# Minibinder design review: a VOC domain-containing protein

The target is a VOC domain-containing protein from the Nitrospinae/Tectomicrobia group.

Target sequence: MGKIGPSGKGGIMGVIGGYHHVHIVSPDPEAVARWLGEFLGGEVTGREEPRGARNVIVRIGEAALSIRTPRPSDKIIETEGARPFGLDHICFLVDDLKAMVERMRAGGVEIAEEIFAHSGGSDAAFVVGPENVLFELIQKK

Starting minibinder: MFRDFEKFVSRREEGELTVYKFRNGNFRFYLRLPDGRSVSVYRSGKVRFSRKPEDPEEVLERVKKLIKEVLEEQ

Here is the predicted structure of the unmutated complex.
């Protein structure tokens, strides 16, 4: 393709939206979904079992998380919460960080980092969710 | 180590135990308790609850007893 038409671009597909979802692999997707519902307001929007892996789809605000069981072909290792190079955490904006952290603490959620002043005038905290997934919670303004 | 994992499941009135063994030598005992709480016990001895109970030592003793009983039946 050595020639351009009126648009200057021919036939190239691109990303058409933001993130669609994040996937969590867990031995117990229902337990993860219940935790997300109890502490982050998640709502189950679907369940599937494609190719023998149970998959639970959870919506949190406008975000989607999919949780599925491992498949035999997965290259999964147990890290006990160690964080390798790669994805480190998932972040959500929240309306009342103090109340949320106290509710989580009372519910037995591990607070990885207590509320601190984030850049730009926001406050943030980190909590540990199922499968050792690190969640950042940010209250702006 | 790019290897498959193995799992074993045992269901009891006191809870449901799943054992995951990974080819990198690591493993996890994963317990689902009747109250909906889950407990992970790792090779290192580290324990993580989905929700920390009011008396973690008491819950852990019950978890250890269940694990022992299941393994002795193997």

All structures and binding outcomes here are computed rather than measured.

## Loop position 50 and the first strands

Trial 1 puts tyrosine in place of the binder's Ser50, and predicted binding is much tighter. Serine offers only a backbone hydrogen bond to target Trp35. Tyrosine keeps it, rests against target Ala31, Val32, Pro130 and Glu131, and hydrogen-bonds to Ser26 and Glu131. A large ring with a polar tip seems to suit this partly nonpolar patch. This design becomes the baseline.

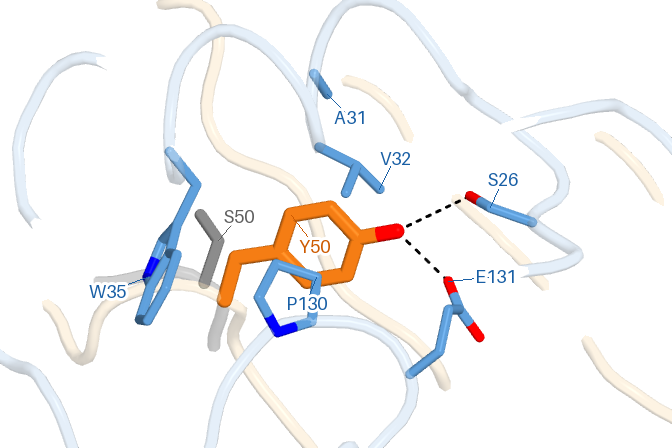
Tyrosine (orange) in place of Ser50 (gray), with target Ser26, Ala31, Val32, Trp35, Pro130 and Glu131 in blue. Dashes in these pictures mark polar contacts in a single prediction; the discussion ignores those that don't recur across predictions.

Trial 2 tests glycine in place of Phe5, and the computed verdict is strongly detrimental. On the binder's first strand, phenylalanine covers target Pro70, Arg71 and Pro72. Glycine makes no lasting contact, and neighboring Asp4 loses its hold on target Pro72, Asp74 and Lys75. The ring probably anchors this whole edge, so Phe5 stays.

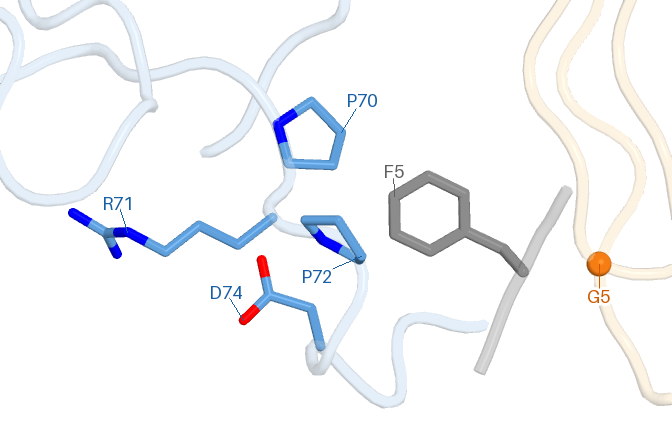
Glycine in place of Phe5, with target Pro70, Arg71, Pro72 and Asp74.

In trial 3, valine in place of Tyr20 sharply weakens predicted binding. From the second strand, tyrosine lies against target Pro27 and Pro70, a common pairing of aromatic and proline rings. The variant has no reliable pose, perhaps because valine cannot span the prolines. The baseline stands.

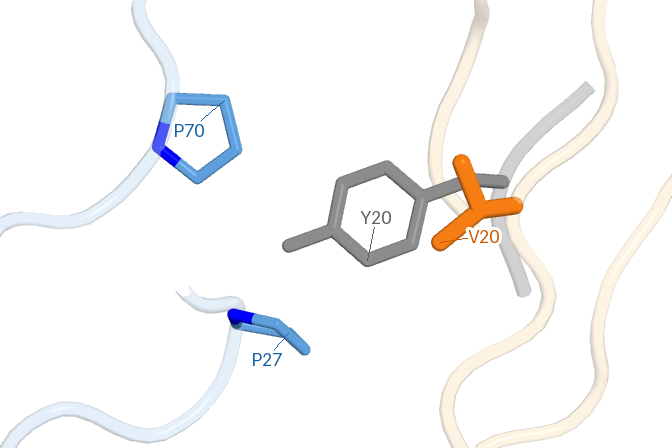
Valine in place of Tyr20, with target Pro27 and Pro70.

## The central sheet and its flanking loops

Under trial 4's tyrosine in place of Arg32, expected affinity falls steeply. This third-strand arginine forms a salt bridge with target Asp28, despite the like charge of target Arg34 nearby. With tyrosine, the binder cannot be placed with confidence, suggesting that the bridge outweighs the repulsion. Arg32 stays.

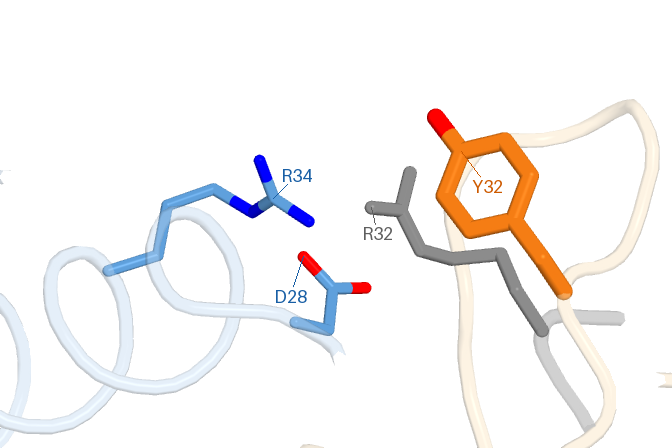
Tyrosine in place of Arg32, with target Asp28 and Arg34.

Trial 5 combines serine in place of Arg23 with glutamate in place of Lys52, and the predicted call is much weaker binding. Arg23 has no stable contact, and serine only grazes target Ile77. Glu52 still meets target Gly108 but lacks the backbone hydrogen bond that Lys52 makes there. Binder Tyr50 also loses target Ser26 and Val32, and binder Asp4 loses its bond to Pro72. The charge reversal may shift the pose, but neither loop swap is tested alone, and both are dropped.

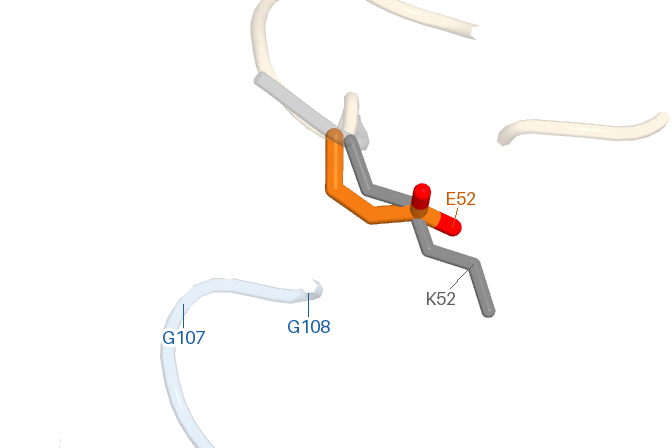
Glutamate in place of Lys52, with target Gly107 and Gly108, the old binder laid onto the new pose.

Trial 6, with histidine in place of Tyr30 and phenylalanine in place of Tyr42, is modelled to bind more tightly. His30 preserves tyrosine's contacts with target Pro27 and Asp28, including the hydrogen bond to Asp28. Phe42 still lies against target Glu78 and Glu80 but gives up a hydrogen bond to Asn132. Elsewhere, binder Asn24 gains a bond to the target's Glu78 backbone and binder Ser38 to Asp28, while binder Arg48 and Tyr50 lose bonds to Asn132 and Ser26. The smaller rings may let the sheet settle differently, though neither can be credited alone. Both join the baseline.

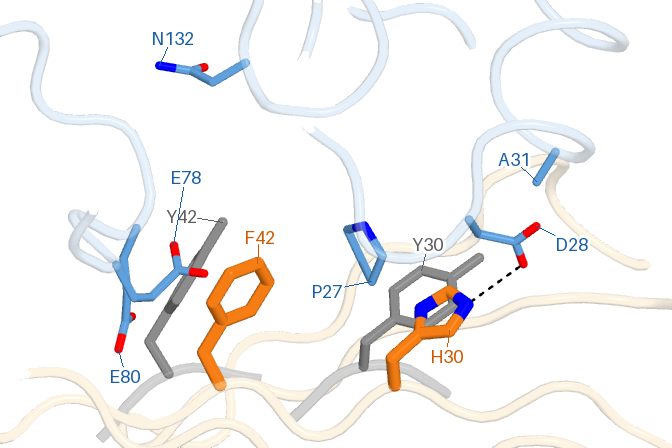
Histidine in place of Tyr30 and phenylalanine in place of Tyr42, with target Pro27, Asp28, Ala31, Glu78, Glu80 and Asn132.

Trial 7 pairs serine in place of Asp4 with lysine in place of Asn24, and the computed verdict is very unfavorable. In the baseline, Asp4 touches target Asp74 and Lys75 and bonds backbone to backbone with Pro72. Asn24 meets target Ile77 and bonds to the Glu78 backbone. The variant yields no dependable pose, so the cause is unresolved, and neither swap is kept.

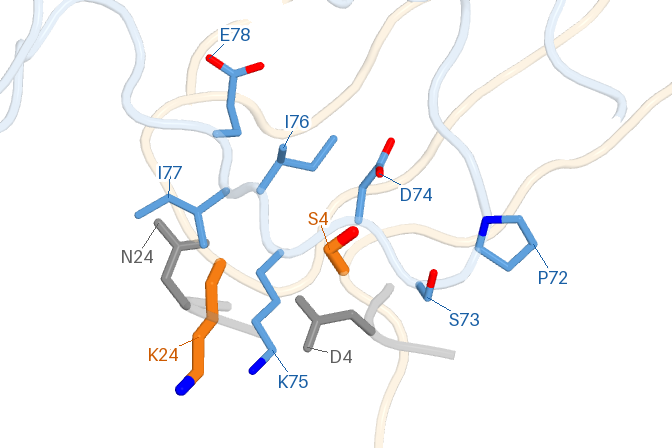
Serine in place of Asp4 and lysine in place of Asn24, laid onto the earlier pose, with target Pro72 through Glu78.

In trial 8, alanine in place of Phe22 and tryptophan in place of Asn24 greatly weaken predicted binding. The second strand's Phe22 covers target Ile76, Ile77 and Glu78, and the variant's placement is uncertain. Alanine would strip away that nonpolar cover, while tryptophan may crowd the site that asparagine fits. Either could be responsible, and the baseline stands.

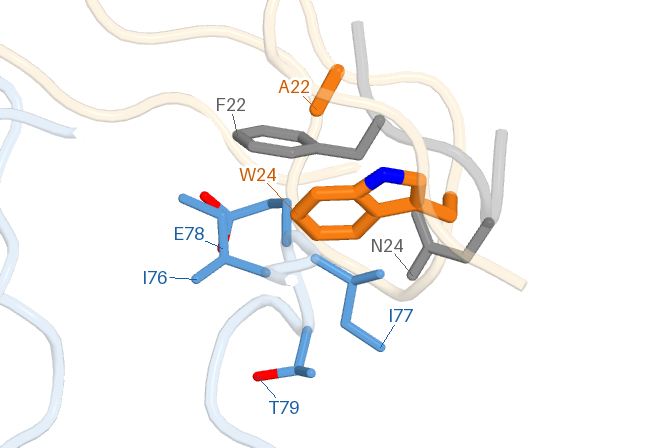
Tryptophan in place of Asn24 and alanine in place of Phe22, laid onto the earlier pose, with target Ile76, Ile77, Glu78 and Thr79.

With phenylalanine in place of Arg51 in trial 9, expected affinity drops a long way. This loop arginine touches target Phe39, forms a salt bridge with Glu38 and hydrogen-bonds to the Gly107 backbone. Phenylalanine can supply neither polar interaction, which may explain why no convincing pose emerges. Arg51 stays.

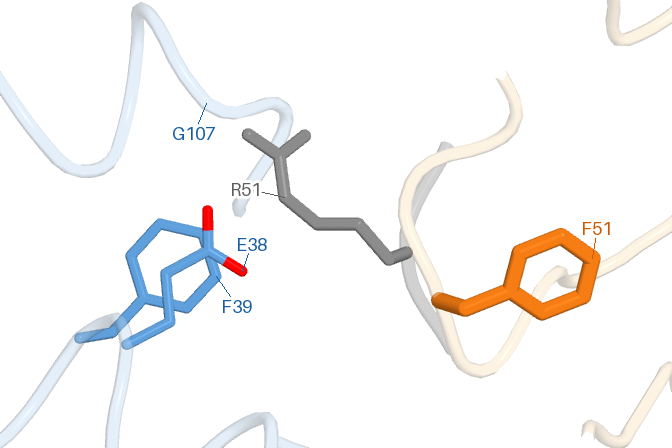
Phenylalanine in place of Arg51, with target Glu38, Phe39 and Gly107.

Trial 10 tries leucine in place of Tyr20 with asparagine in place of Ser44, and the predicted call is far weaker binding. The swaps remove the ring against target Pro27 and Pro70 and alter a loop residue that hydrogen-bonds to target Glu80. No reliable pose results. As with valine, an aliphatic residue may serve the prolines poorly, though Asn44 could contribute. Both are discarded.

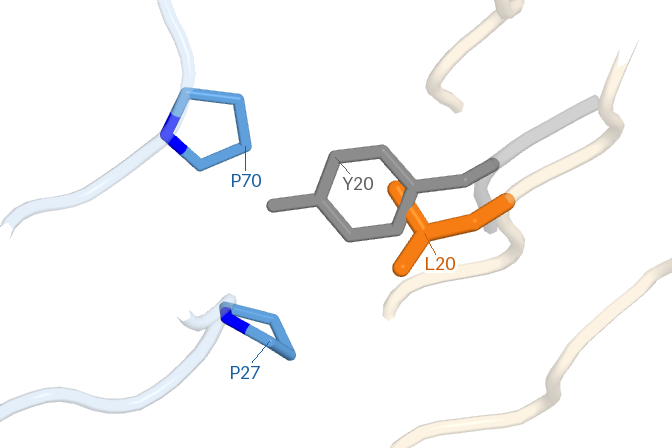
Leucine in place of Tyr20, with target Pro27 and Pro70.

Trial 11, with isoleucine in place of Arg23 and leucine in place of Arg37, is predicted to bind more tightly. Neither arginine holds a steady contact; Ile23 only brushes target Ile77, and Leu37 makes no lasting contact. Elsewhere, binder Arg48 and Lys52 gain hydrogen bonds to the target backbone at Gly129 and Ala106, while binder Arg51 loses Glu38 and Phe39. The swapped residues' own contacts do not explain the gain. Both are carried forward.

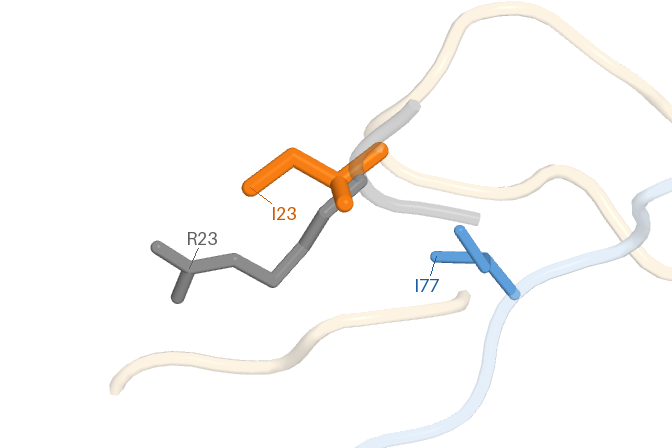
Isoleucine in place of Arg23, with target Ile77.

Trial 12 brings glutamine in place of Arg28 and histidine in place of Tyr50, and the computed verdict is heavily detrimental. The third strand's Arg28 forms salt bridges with target Glu78 and Glu131, and Tyr50 fills the patch around target Val32 and Pro130. Glutamine lacks the charge, and histidine is shorter and more polar than tyrosine. With no trustworthy pose, this trial cannot separate their effects. The baseline stands.

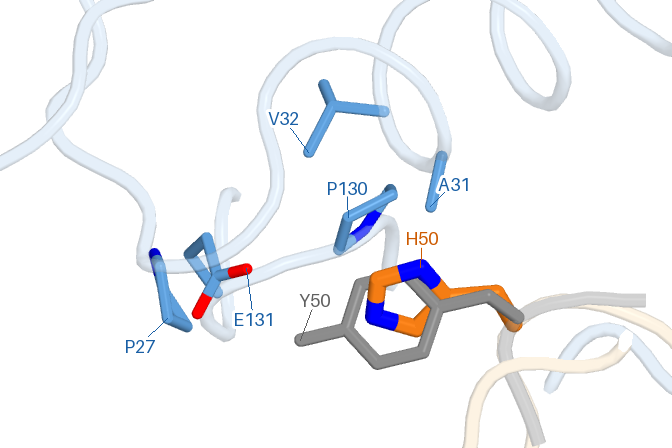
Histidine in place of Tyr50, with target Pro27, Ala31, Val32, Pro130 and Glu131.

## The N-terminal loop and the sheet's polar contacts

In trial 13, phenylalanine in place of Asp4 strengthens predicted binding. In the current baseline, aspartate touches only target Lys75, whereas phenylalanine also reaches Ile76. The ring plausibly buries nonpolar surface on the isoleucine and the lysine's carbon chain. Phe4 joins the baseline.

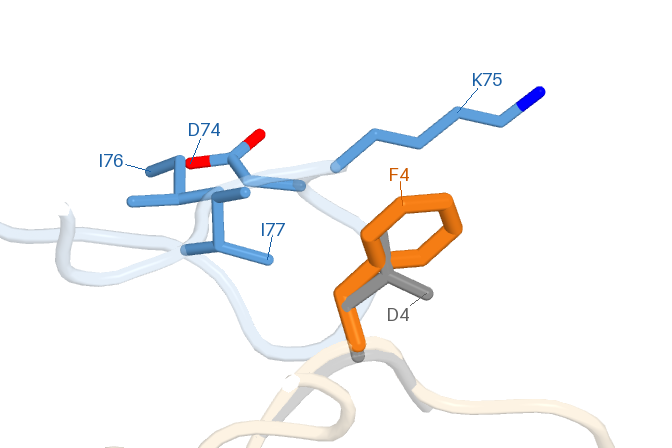
Phenylalanine in place of Asp4, with target Asp74, Lys75, Ile76 and Ile77.

Under trial 14's threonine in place of Phe4 and tyrosine in place of Arg32, expected affinity goes down. Thr4 keeps target Lys75 but trades packing against Ile76 for hydrogen bonds to the Asp74 and Ile76 backbone. Tyr32 only skims target Asp28 and Arg34, forfeiting the Asp28 salt bridge and a bond to the Pro27 backbone. Trial 4 makes Tyr32 a likely contributor, leaving threonine's effect unclear. Neither is kept.

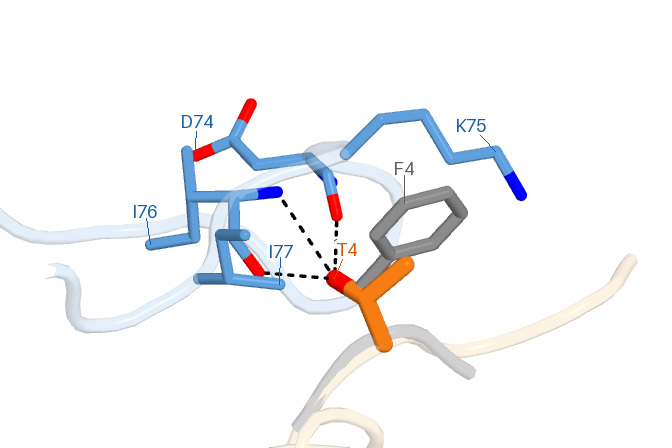
Threonine in place of Phe4, with target Asp74, Lys75, Ile76 and Ile77.

Trial 15 uses histidine in place of Phe4 and glycine in place of Ser38, and the predicted call is weaker binding. His4 retains target Lys75 but loses Ile76. On the fourth strand, Gly38 lacks serine's hydrogen bond to target Asp28, and binder Arg32 loses its bond to Pro27. Either swap could account for the decline, and both are dropped.

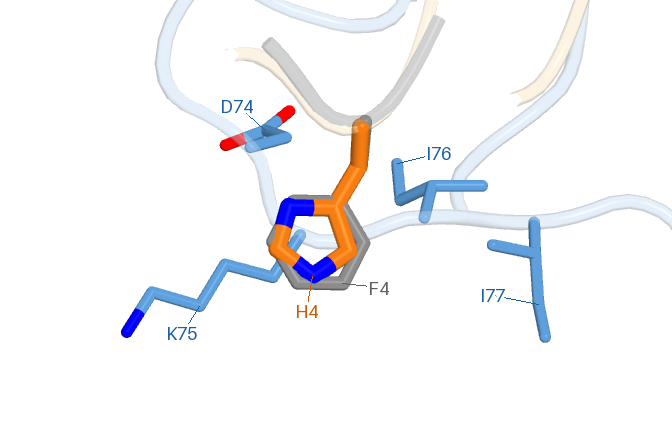
Histidine in place of Phe4, with target Asp74, Lys75, Ile76 and Ile77.

Trial 16, with glutamine in place of Arg28, is modelled to bind about as well as the baseline. The salt bridges to target Glu78 and Glu131 give way to glancing contacts. Binder Arg48 leaves target Gly129 to pair with Glu131 and bond to Asn132, which may compensate. This points toward His50, or the combination, as the problem in trial 12. The baseline keeps Arg28.

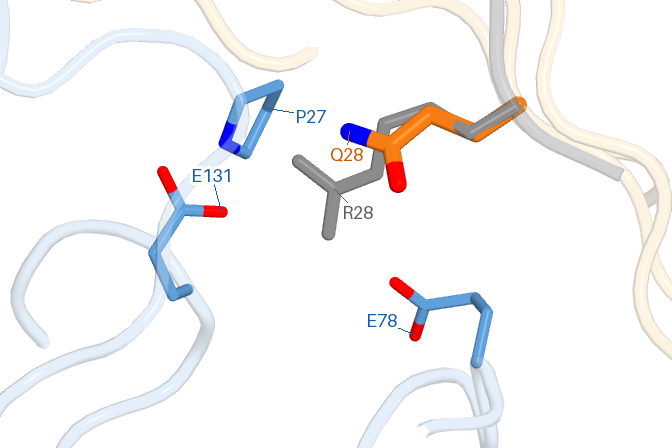
Glutamine in place of Arg28, with target Pro27, Glu78 and Glu131.

Trial 17 tests glutamate in place of Phe4, and the computed verdict is detrimental. Glutamate touches target Lys75 without forming a salt bridge and misses Ile76, while binder Arg32 loses its bond to Pro27. As with aspartate, an acid seems worth less here than nonpolar contact. Phe4 stays.

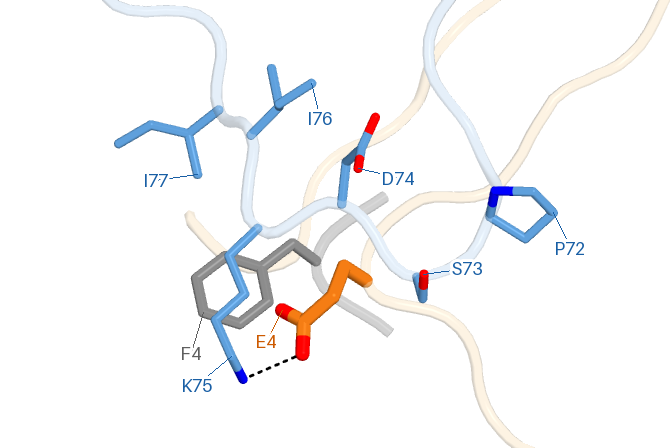
Glutamate in place of Phe4, with target Pro72 through Ile77.

## The whole interface

The best design comes from trial 13 and carries Phe4, Ile23, His30, Leu37, Phe42 and Tyr50. Its interface is confidently modelled, and it is predicted to bind far better than the start.

Final sequence: MFRFFEKFVSRREEGELTVYKFINGNFRFHLRLPDGLSVSVFRSGKVRFYRKPEDPEEVLERVKKLIKEVLEEQ

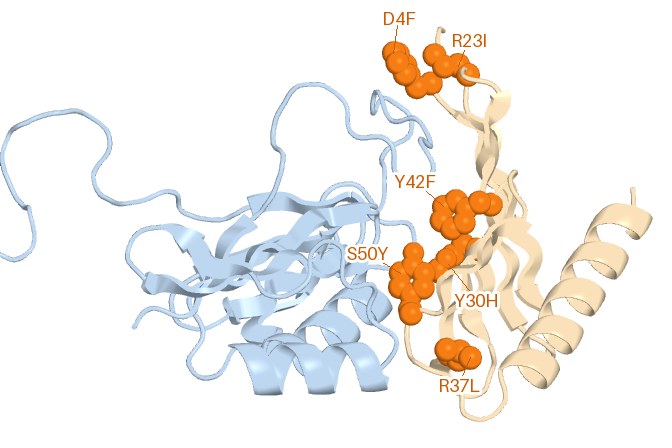
The final complex, with the target pale blue, the binder pale orange and side chains that differ from the start as orange spheres.

The predictions favor aromatic side chains on the target's nonpolar patches: binder Tyr50 against Ala31, Val32 and Pro130, Phe5 and Tyr20 against the prolines, and Phe4 against Lys75 and Ile76. Binder Phe22, over target Ile76 and Ile77, probably belongs with them, though it is never changed alone.

Among polar contacts, they favor binder Arg32 facing target Asp28, supported by His30 and Ser38. Binder Arg51 also resists replacement by phenylalanine, although its salt bridge does not persist, while position 28 tolerates glutamine. The binder's pairs His30 with Phe42 and Ile23 with Leu37 are supported only as pairs.

The predictions argue against small side chains at binder positions 5 and 20, acids at 4, and aromatics in place of Arg32 or Arg51. More tentatively, they discourage histidine at 50, glutamate at 52 and larger residues at 24.